Editing a nanobody against cellulose synthase

The target is cellulose synthase from Sphaerotilaceae.

Target sequence: MKRPTSDHDYHQQHQCSRQWRPFLLCLGQELAERLGPDGARALMRRLGGAMSRERPLPALELLPDLEAAMNTLWSDMDWGWVELQDTGDALRIVHHCAPLDAAFGVSARAWSGALLEGAYEQWLKAAGAGERLRVRQMPGSSNSPDTTLVFVLTS

Starting nanobody, numbered sequentially rather than by an antibody scheme: QVQLVESGGGSVQAGGSLRLSCAASGSISSINAMGWFRQAPGKEREGVAALSRSGVYTYYADSVKGRFTVSLDNAKNTVYLQMNSLKPEDTALYYCAAAEFRVTVLISSVFYDYWGQGTQVTVSA

The predicted pose of the binder on its target:
């Protein structure tokens, strides 16, 4: 691992356990090679859904309370934090400091964000979001150097 | 299957008041929130007010805060929008909407599963 050149680089390099990082990087490469980007995305969505099923949210009525409950769970996992925004057109989901690059490498950005698509979609559907609604990563949001990812819940 | 029927629209002079009603019928036990939306000619539909099933939590758009009040009559399965101090810019087709989503008091239309036909409100200068 190269010496970090900034505080930001240091945090990026330590977002994944050294015990698991070499395995996850290799696993990510094998998944991409074997499944292609569409197959890897589909697998990630299923895995994200499964992770959220294992960590269900309590029944909550207000968006700020839902956000706080999600952030308790994200904090417990060291997976960053989320901001939920009711824009009038959609629910925007802004996930900060996701550990996906540290785990799967920057080259996996084409598909790794689908894990959060599945995770958020599972939580929101469990809260009663209709079947017509899907969580989808917004184009271009994977280019951020601070690993911020943006999703929308829309039809 | 939920059906929503709005009533109470009409014409009124600026400064006047109107009370809109939205009667819900059908599978209403699954409804966790009700909301009012409006669409003026040439404009996008916008959220006006929302109310949780319990009636405890409410939301109002900044443009109507202090002038409009949303309320619920559980015995009649009817939500109301009391509109006071009406302005010409309040002129719009007003829609009632209902959501099964347990997170309530949201203004984005994507959360609302059921919609009424709308009732016209016209406010003259």
């Amino acid at each position: 691992m190269k010496r970090p050149t900034s505080d930001h680089d240091y945090h990026q390099q330590h977002q994944c356990s050294r015990q698991w990082r070499p395995f996850l990087l290799c696993l990510g490469q094998e998944l991409a090679e074997r499944l292609g980007p569409d197959g890897a995305r589909a697998l990630m969505r299923r895995l994200g859904g499964a992770m959220s099923r294992e960590r269900p949210l309590p029944a909550l009525e207000l968006l700020p309370d839902l956000e706080a409950a999600m952030n308790t769970l994200w904090s417990d996992m060291d997976w960053g934090w989320v901001e939920l925004q009711d824009t009038g057109d959609a629910l925007r989901i802004v996930h900060h400091c996701a550990p996906l690059d540290a785990a799967f490498g920057v080259s996996a950005r084409a598909w790794s964000g689908a894990l959060l698509e599945g995770a958020y979609e599972q939580w929101l559907k469990a809260a009663g979001a209709g079947e017509r609604l899907r969580v989808r990563q917004m184009p271009g949001s994977s280019n951020s150097p601070d690993t911020t990812l943006v999703f929308v819940l829309t039809s | 299957q939920v059906q929503l029927v709005e009533s109470g629209g009409g014409s009124v002079q600026a400064g006047g008041s109107l009370r809109l009603s939205c009667a819900a019928s059908g599978s209403i036990s699954s409804i966790n929130a009700m909301g009012w939306f409006r669409q003026a000619p040439g404009k996008e539909r916008e959220g006006v007010a929302a109310l949780s099933r319990s009636g405890v939590y409410t939301y109002y758009a900044d443009s109507v805060k202090g002038r409009f009040t949303v309320s619920l009559d559980n015995a009649k399965n009817t939500v109301y929008l009391q509109m006071n101090s009406l302005k010409p810019e309040d002129t719009a087709l007003y829609y009632c909407a209902a959501a099964e989503f347990r997170v309530t008091v949201l203004i984005s239309s994507v959360f609302y599963d059921y919609w009424g036909q709308g009732t016209q409100v016209t406010v003259s200068a």

All structures and binding changes here reflect a computer model's assessment of each variant, not measurements.

1. In the binder's CDR3 loop, Arg102 hydrogen-bonds to the backbone of target Ala126 and Ala127, while Phe111 rests against target Leu91. Is R102K+F111G tolerated without loss of affinity? Prediction: No, affinity falls sharply. The mutant has no reliable modelled placement on the target. Glycine probably leaves a hydrophobic gap, and lysine may not reproduce arginine's hydrogen bonding, but the two effects cannot be separated. The starting design remains the running best.

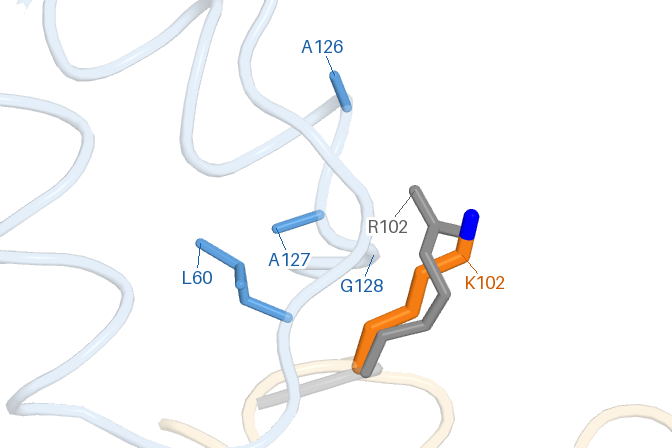
R102K beside target Ala126, Ala127 and Gly128, with the old side chain gray, the new one orange and target residues blue. Only one of the repeated predictions is pictured each time, with dashes for its possible hydrogen bonds; the discussion ignores those that don't recur across predictions.

2. Binder Phe101 lies against target Leu124 and residues 127 to 129. Binder Ser108 hydrogen-bonds to target Asp86 and the backbone of Gly88 and Ala90. Imagine a version differing only by F101W+S108W: how would its affinity compare? Prediction: Much lower. No convincing complex emerges, and the pair is dropped. Tryptophan may be too bulky for either site, particularly the turn that serine fits into.

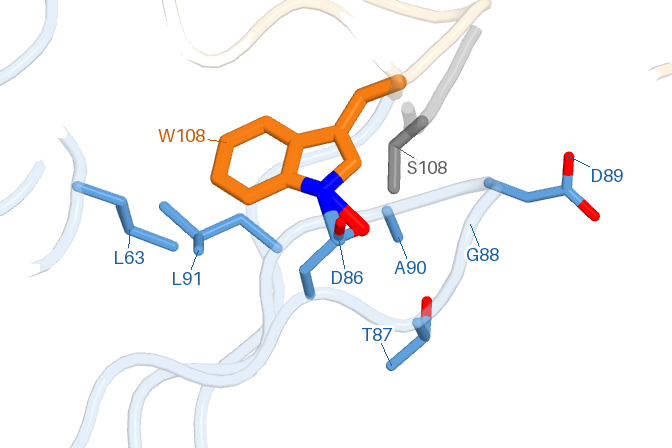
S108W beside target residues Asp86 to Leu91.

3. Binder Ser109 only grazes target Gly88, while Val110 contacts target Ala90 and Leu133 and bonds through its backbone to Arg132. How does S109P+V110M alter recognition of the target? Prediction: Recognition improves, and this mutant becomes the running best. Met110 keeps the backbone bond and reaches target Leu133, Thr154 and Ser155, while binder Val56 and Phe101 gain contacts. Pro109 makes no lasting contact, so any benefit from it may come from stiffening the loop.

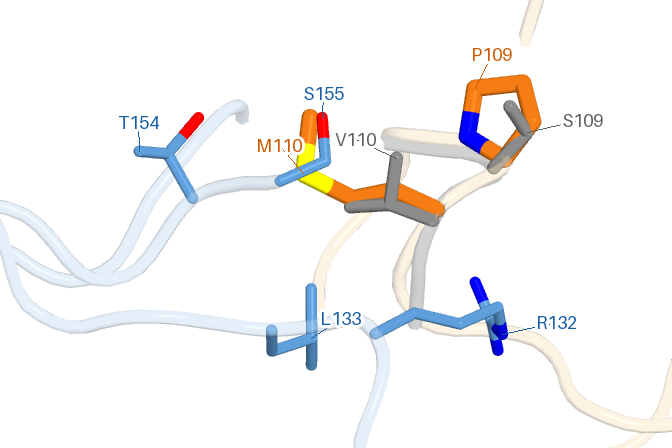
S109P+V110M near target Arg132, Leu133, Thr154 and Ser155, with the old binder laid onto the new pose.

4. Binder Ser30, in CDR1, has no stable target contact. Binder Val103 sits against target Glu61, Leu63 and Leu66, pairing backbones with Leu63. Where does S30N+V103I belong: stronger binder, weaker binder, or no change? Prediction: Weaker binder, so the running best stands. Asn30 adds no contact, and Ile103 keeps the two leucines but loses Glu61 and the backbone bond. The binder's CDR2 contacts also rearrange, suggesting that the extra bulk shifts how this design sits.

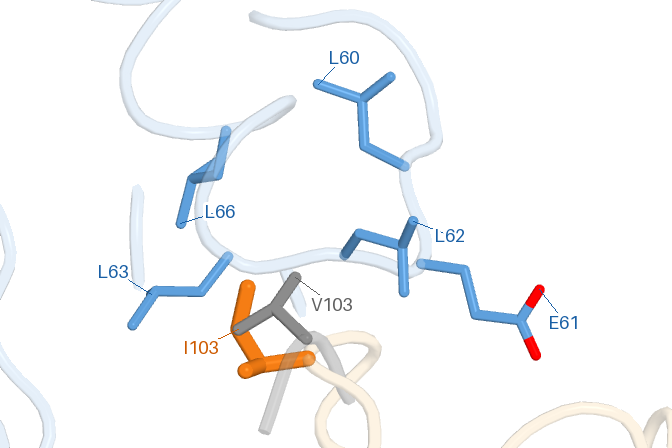
V103I beside target Glu61, Leu63 and Leu66.

5. In the binder's CDR2, Ser54 has no regular partner and Val56 leans on target Leu62. Would S54D+V56F bind more weakly than the running best, or more strongly? Prediction: Far more weakly, most likely. Asp54 lies near target Glu61, and Phe56 fails to keep the Leu62 contact. Repulsion between the acids and lost hydrophobic packing are both plausible causes. Neither edit is kept.

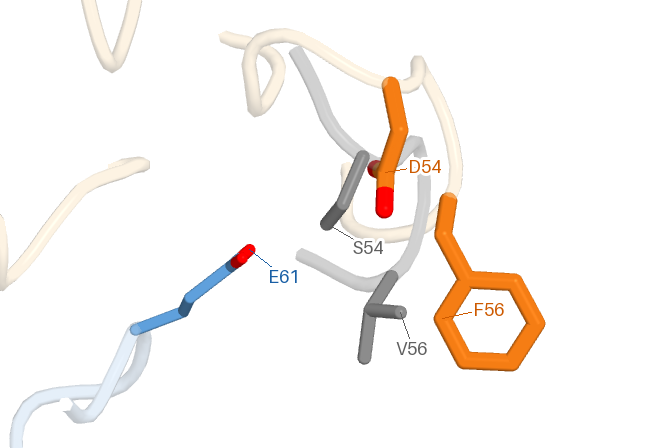
S54D+V56F near target Glu61, with the old binder laid onto the new pose.

6. Binder Ser30 still lacks a partner, Val103 meets target Glu61, Leu63 and Leu66, and Met110 lies along target Leu133, Thr154 and Ser155. Should S30N+V103I+M110V be considered a downgrade? Prediction: No, an upgrade, and all three edits carry forward. Ile103 spans target Leu60 to Leu63 plus Leu66, binder Thr104 pairs backbones with target Glu61, and Val110 returns to target Ala90. Only position 110 distinguishes this from mutant 4, so valine beats methionine in this setting, perhaps by letting the loop seat Ile103 more fully.

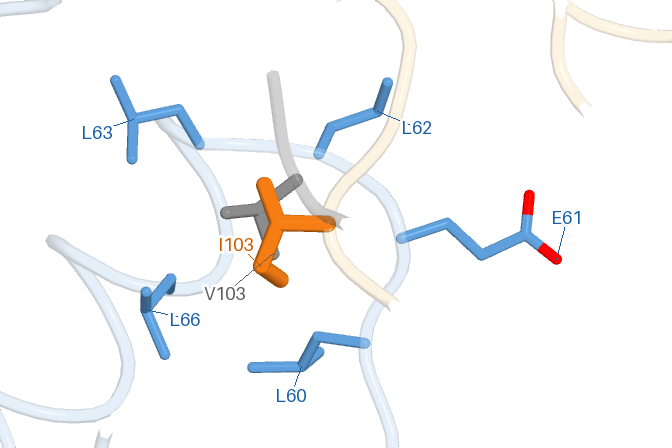
V103I among target Leu60, Glu61, Leu62, Leu63 and Leu66.

7. Binder Ile107 bonds through its backbone to target Asp86 and touches Gly88. Binder Val110 contacts target Ala90, and Phe111 meets target Asp86 and Leu91. Is I107F+V110E+F111H tolerated without loss of affinity? Prediction: No, the loss is large, and the edits are discarded. With no dependable bound structure, the cause is uncertain, but glutamate and histidine probably suit these largely nonpolar contacts poorly.

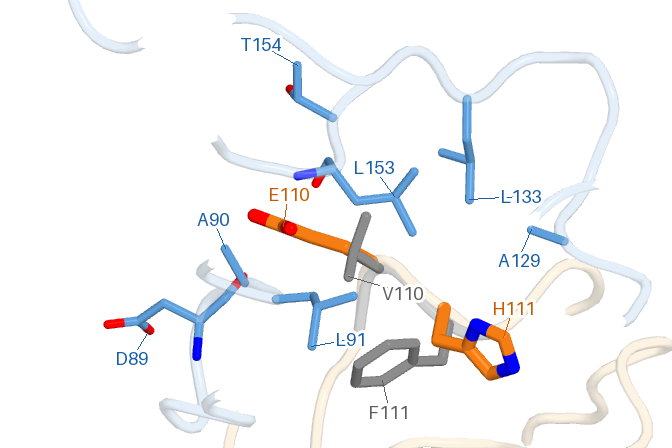
V110E+F111H near target Ala90, Leu91, Leu133 and Leu153, with the mutant laid onto the earlier design's pose.

8. Binder Ser108 hydrogen-bonds to target Asp86 and the backbone of Gly88 to Ala90, while Pro109 brushes target Gly88. Picture the running best with only S108I+P109A changed: how would its affinity compare? Prediction: Far lower, so neither edit stays. Ile108 touches target Asp89, Ala90 and Leu91 without any of serine's hydrogen bonds, and Ala109 has no persistent contact. Binder Ile107 and Val110 lose backbone bonds too. Removing the hydroxyl, proline's rigidity or both may unsettle this stretch.

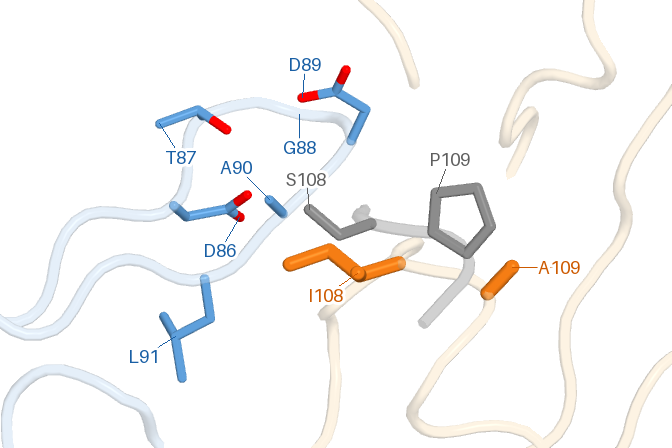
S108I+P109A beside target residues Asp86 to Leu91.

9. Binder Ile103 nestles among target Leu60, Leu62, Leu63 and Leu66, and Thr104 hydrogen-bonds to the backbone of target Glu61. How does I103R+T104L alter recognition? Prediction: It worsens greatly, and the running best is unchanged. The model finds no trustworthy placement. Burying a charge among leucines is likely to be costly, and leucine lacks the hydroxyl that threonine offers the target backbone.

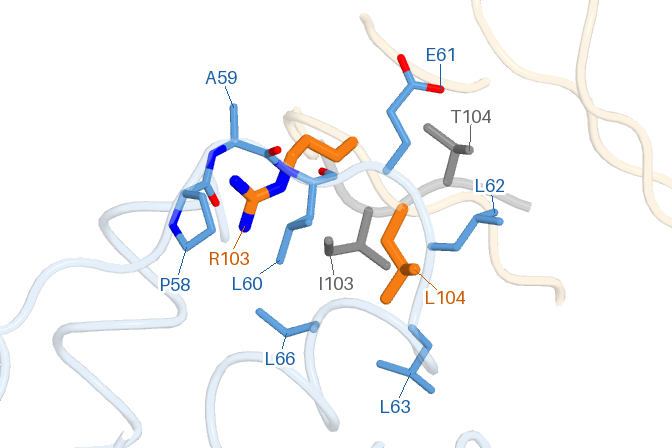
I103R+T104L near target Leu60 to Leu63 and Leu66, with the mutant laid onto the earlier design's pose.

10. Binder Ile103 occupies that leucine patch, Thr104 bonds to target Glu61, and Ser108 bonds to target Asp86 and the adjoining turn. Is I103F+T104L+S108A a stronger binder, a weaker binder, or no different? Prediction: A much weaker binder, which is set aside. Phe103 still reaches most of the patch, but Leu104 only skims target Glu61 and Leu62, and Ala108 merely touches target Asp89. Hydrophobic contact apparently cannot make up for the missing hydrogen bonds.

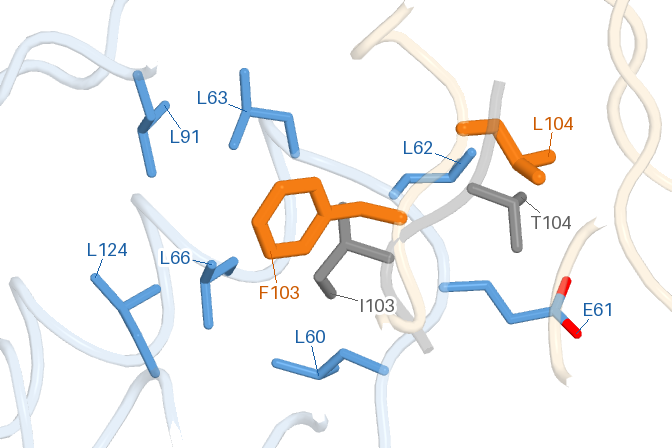
I103F+T104L beside target Glu61, Leu62, Leu63 and Leu66.

11. Binder Arg102 bonds to the end of a target helix at Ala126 and Ala127, while Leu106 lies against target Leu63 and Asp86. Would R102G+L106V bind more weakly or more strongly? Prediction: Much more weakly, most likely, and the pair is rejected. Both smaller residues make only glancing contact, and binder Thr104 and Ser108 lose hydrogen bonds. A more flexible, less well packed loop could explain why the damage spreads.

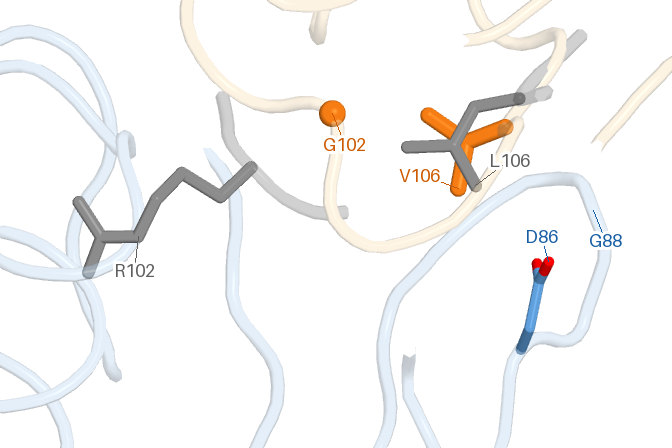
R102G+L106V with target Asp86 and Gly88, the old binder laid onto the new pose.

12. Binder Pro109 scarcely reaches target Gly88, and Phe111 contacts target Asp86 and Leu91. Should we count P109Y+F111L as a downgrade? Prediction: No, an upgrade, giving a new running best. Tyr109 lies on target Gly88 and Asp89 and pairs backbones with Gly88, while Leu111 meets target Leu91 and Leu153. Binder Val110 gains a backbone bond to target Asp89. Replacing proline frees a backbone NH, and leucine may fit the nonpolar surface better, so either edit could contribute.

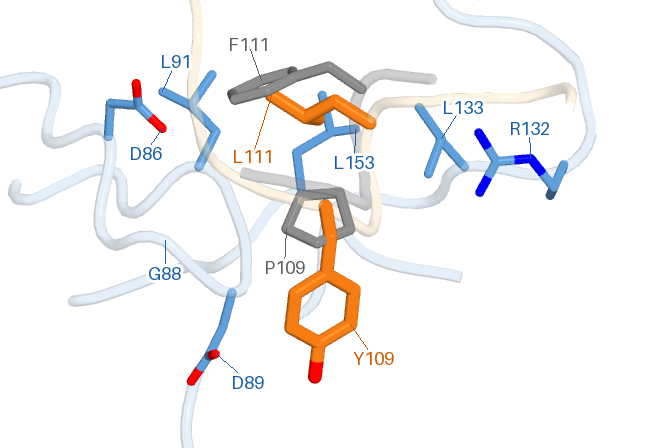
P109Y+F111L beside target Gly88, Asp89, Leu91 and Leu153.

13. Binder Ser108 now bonds to target Asp86, Thr87, Gly88 and Ala90, while Val110 contacts target Asp89, Ala90, Thr154 and Ser155. Can the binder take S108I+V110T without losing affinity? Prediction: No, affinity drops steeply, and both edits are left behind. Ile108 touches the turn without hydrogen-bonding to it, and Thr110 retains only a backbone bond to target Arg132. The likely problem is a nonpolar group where a hydroxyl fits, and possibly the reverse at position 110.

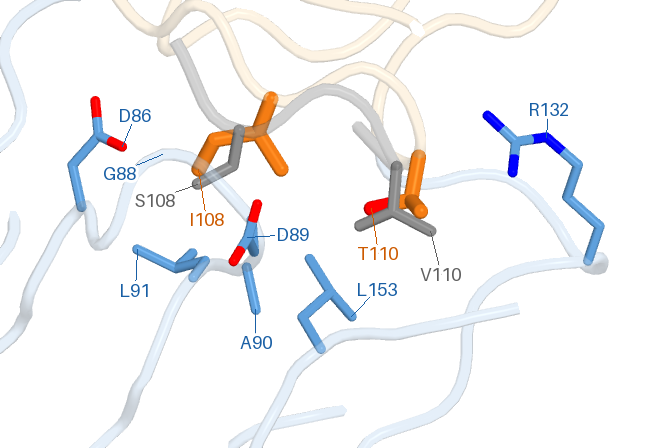
S108I+V110T beside target Asp86, Gly88, Ala90, Leu91 and Arg132.

14. Binder Glu100 makes faint contact with target Gly128, and Asp113 forms a salt bridge with target Arg132. Suppose only E100L+D113W is changed: how would affinity compare? Prediction: Much lower, so the running best holds. Leu100 stays at the margin, while Trp113 lies against target Gly130 and Arg132 but cannot pair charges. Binder Val110 also loses its backbone bonds, so the salt bridge may help position this end of the loop.

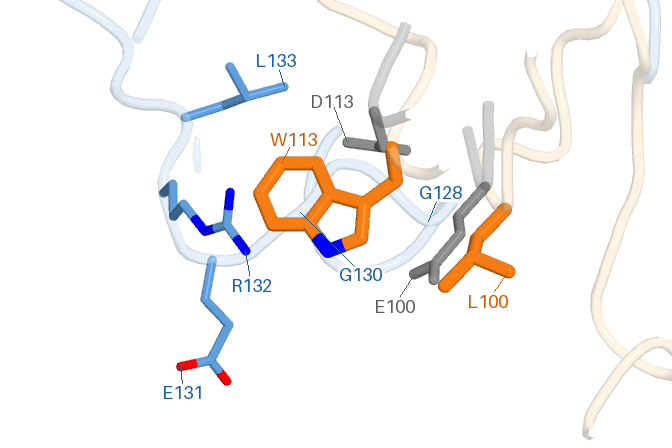
E100L+D113W beside target Gly128, Gly130 and Arg132.

15. Binder Tyr112 and Asp113 both engage target Arg132, through a backbone hydrogen bond and the salt bridge respectively. What does Y112E+D113S do to recognition? Prediction: Recognition becomes far worse, and the edits are not adopted. No credible complex is available to inspect. An acid at the neighboring position seems unable to stand in for Asp113, although losing the tyrosine ring may also matter.

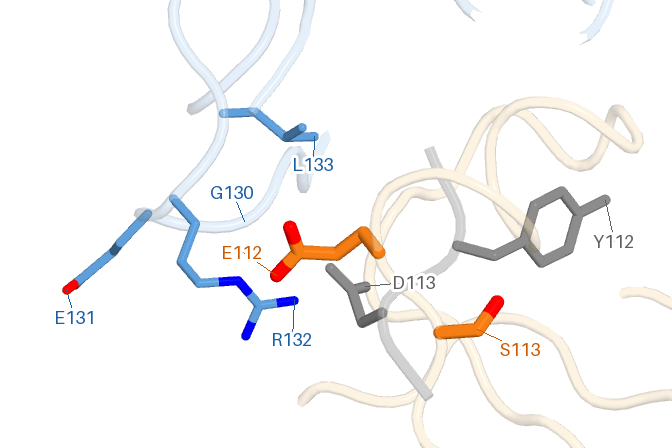
Y112E+D113S beside target residues Gly130 to Leu133.

16. Binder Ile107 and Ser108 both hydrogen-bond to target Asp86 and touch Gly88. Which bin takes I107D+S108K: stronger, weaker, or no change? Prediction: Weaker by a wide margin, so the running best is retained. The bound arrangement is uncertain. Aspartate may be repelled by target Asp86, and lysine, despite its complementary charge, is probably too long for serine's niche.

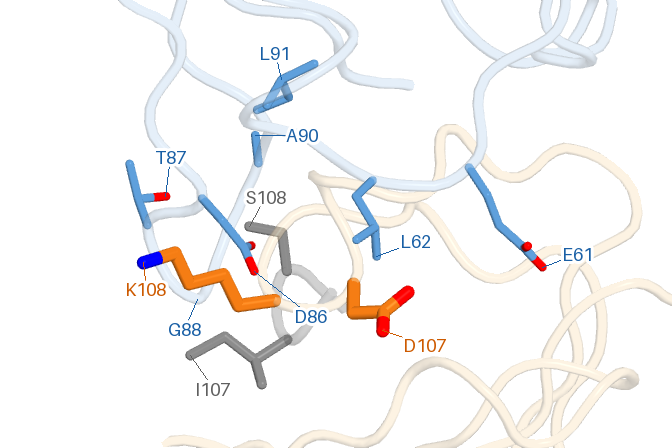
I107D+S108K near target Asp86, Thr87, Gly88 and Ala90, with the mutant laid onto the earlier design's pose.

17. Binder Tyr57, in CDR2, rests on target Glu61 and Leu62, and Tyr109 on target Gly88 and Asp89. Would Y57H+Y109R bind more weakly or more strongly? Prediction: Probably neither; the two are roughly equal, and the running best stays. His57 adds a hydrogen bond to target Glu61 and Arg109 a salt bridge to target Asp89, but binder Thr104, Ser108 and Val110 lose some packing. Those losses, or the cost of stripping water from polar groups, may cancel the gains.

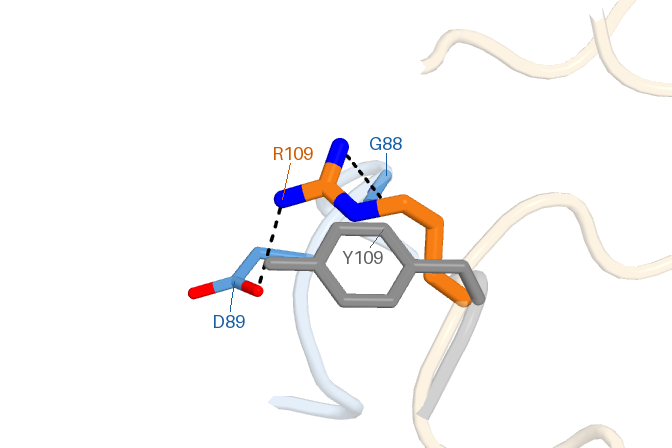
Y109R beside target Gly88 and Asp89.

The best design overall is mutant 12, which carries S30N+V103I+S109Y+F111L relative to the start. It is predicted to bind far better than the starting nanobody, with a confidently modelled interface.

Final sequence: QVQLVESGGGSVQAGGSLRLSCAASGSISNINAMGWFRQAPGKEREGVAALSRSGVYTYYADSVKGRFTVSLDNAKNTVYLQMNSLKPEDTALYYCAAAEFRITVLISYVLYDYWGQGTQVTVSA

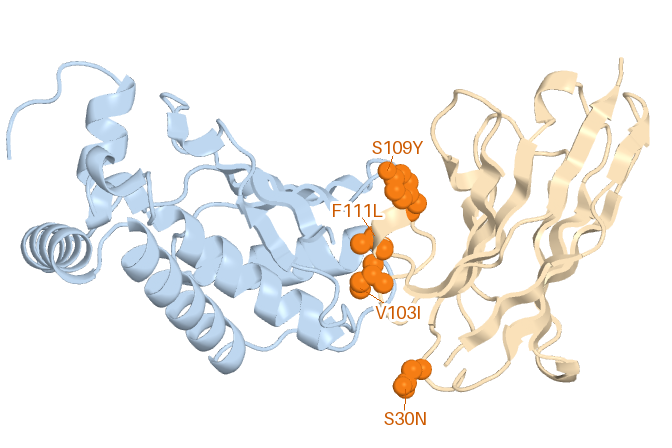
The final complex, with the target pale blue, the binder pale orange and side chains that differ from the start as orange spheres.

What does this target want from a binder? The predictions favor an interface carried by CDR3, supported by Tyr57. Nonpolar binder residues cover the hydrophobic patches: Phe101 near target Leu124, Ile103 among the leucines from target Leu60 to Leu66, Leu106 on target Leu63, and Leu111 on target Leu91 and Leu153. With Ile103 present, valine is favored over methionine at binder position 110.

The favored polar contacts run from binder Arg102 and Thr104 to the target backbone, from the small Ser108 to target Asp86 and its turn, and from Asp113 to target Arg132. Binder position 109 appears more permissive, with tyrosine or arginine able to pair backbones with target Gly88.

Because edits come in groups, individual blame is tentative. Still, the predictions argue against replacing binder Ser108, Thr104 or Asp113, stripping side chains from positions 102 or 111, putting charges at 103, 107 or 110, and placing an acid beside target Glu61.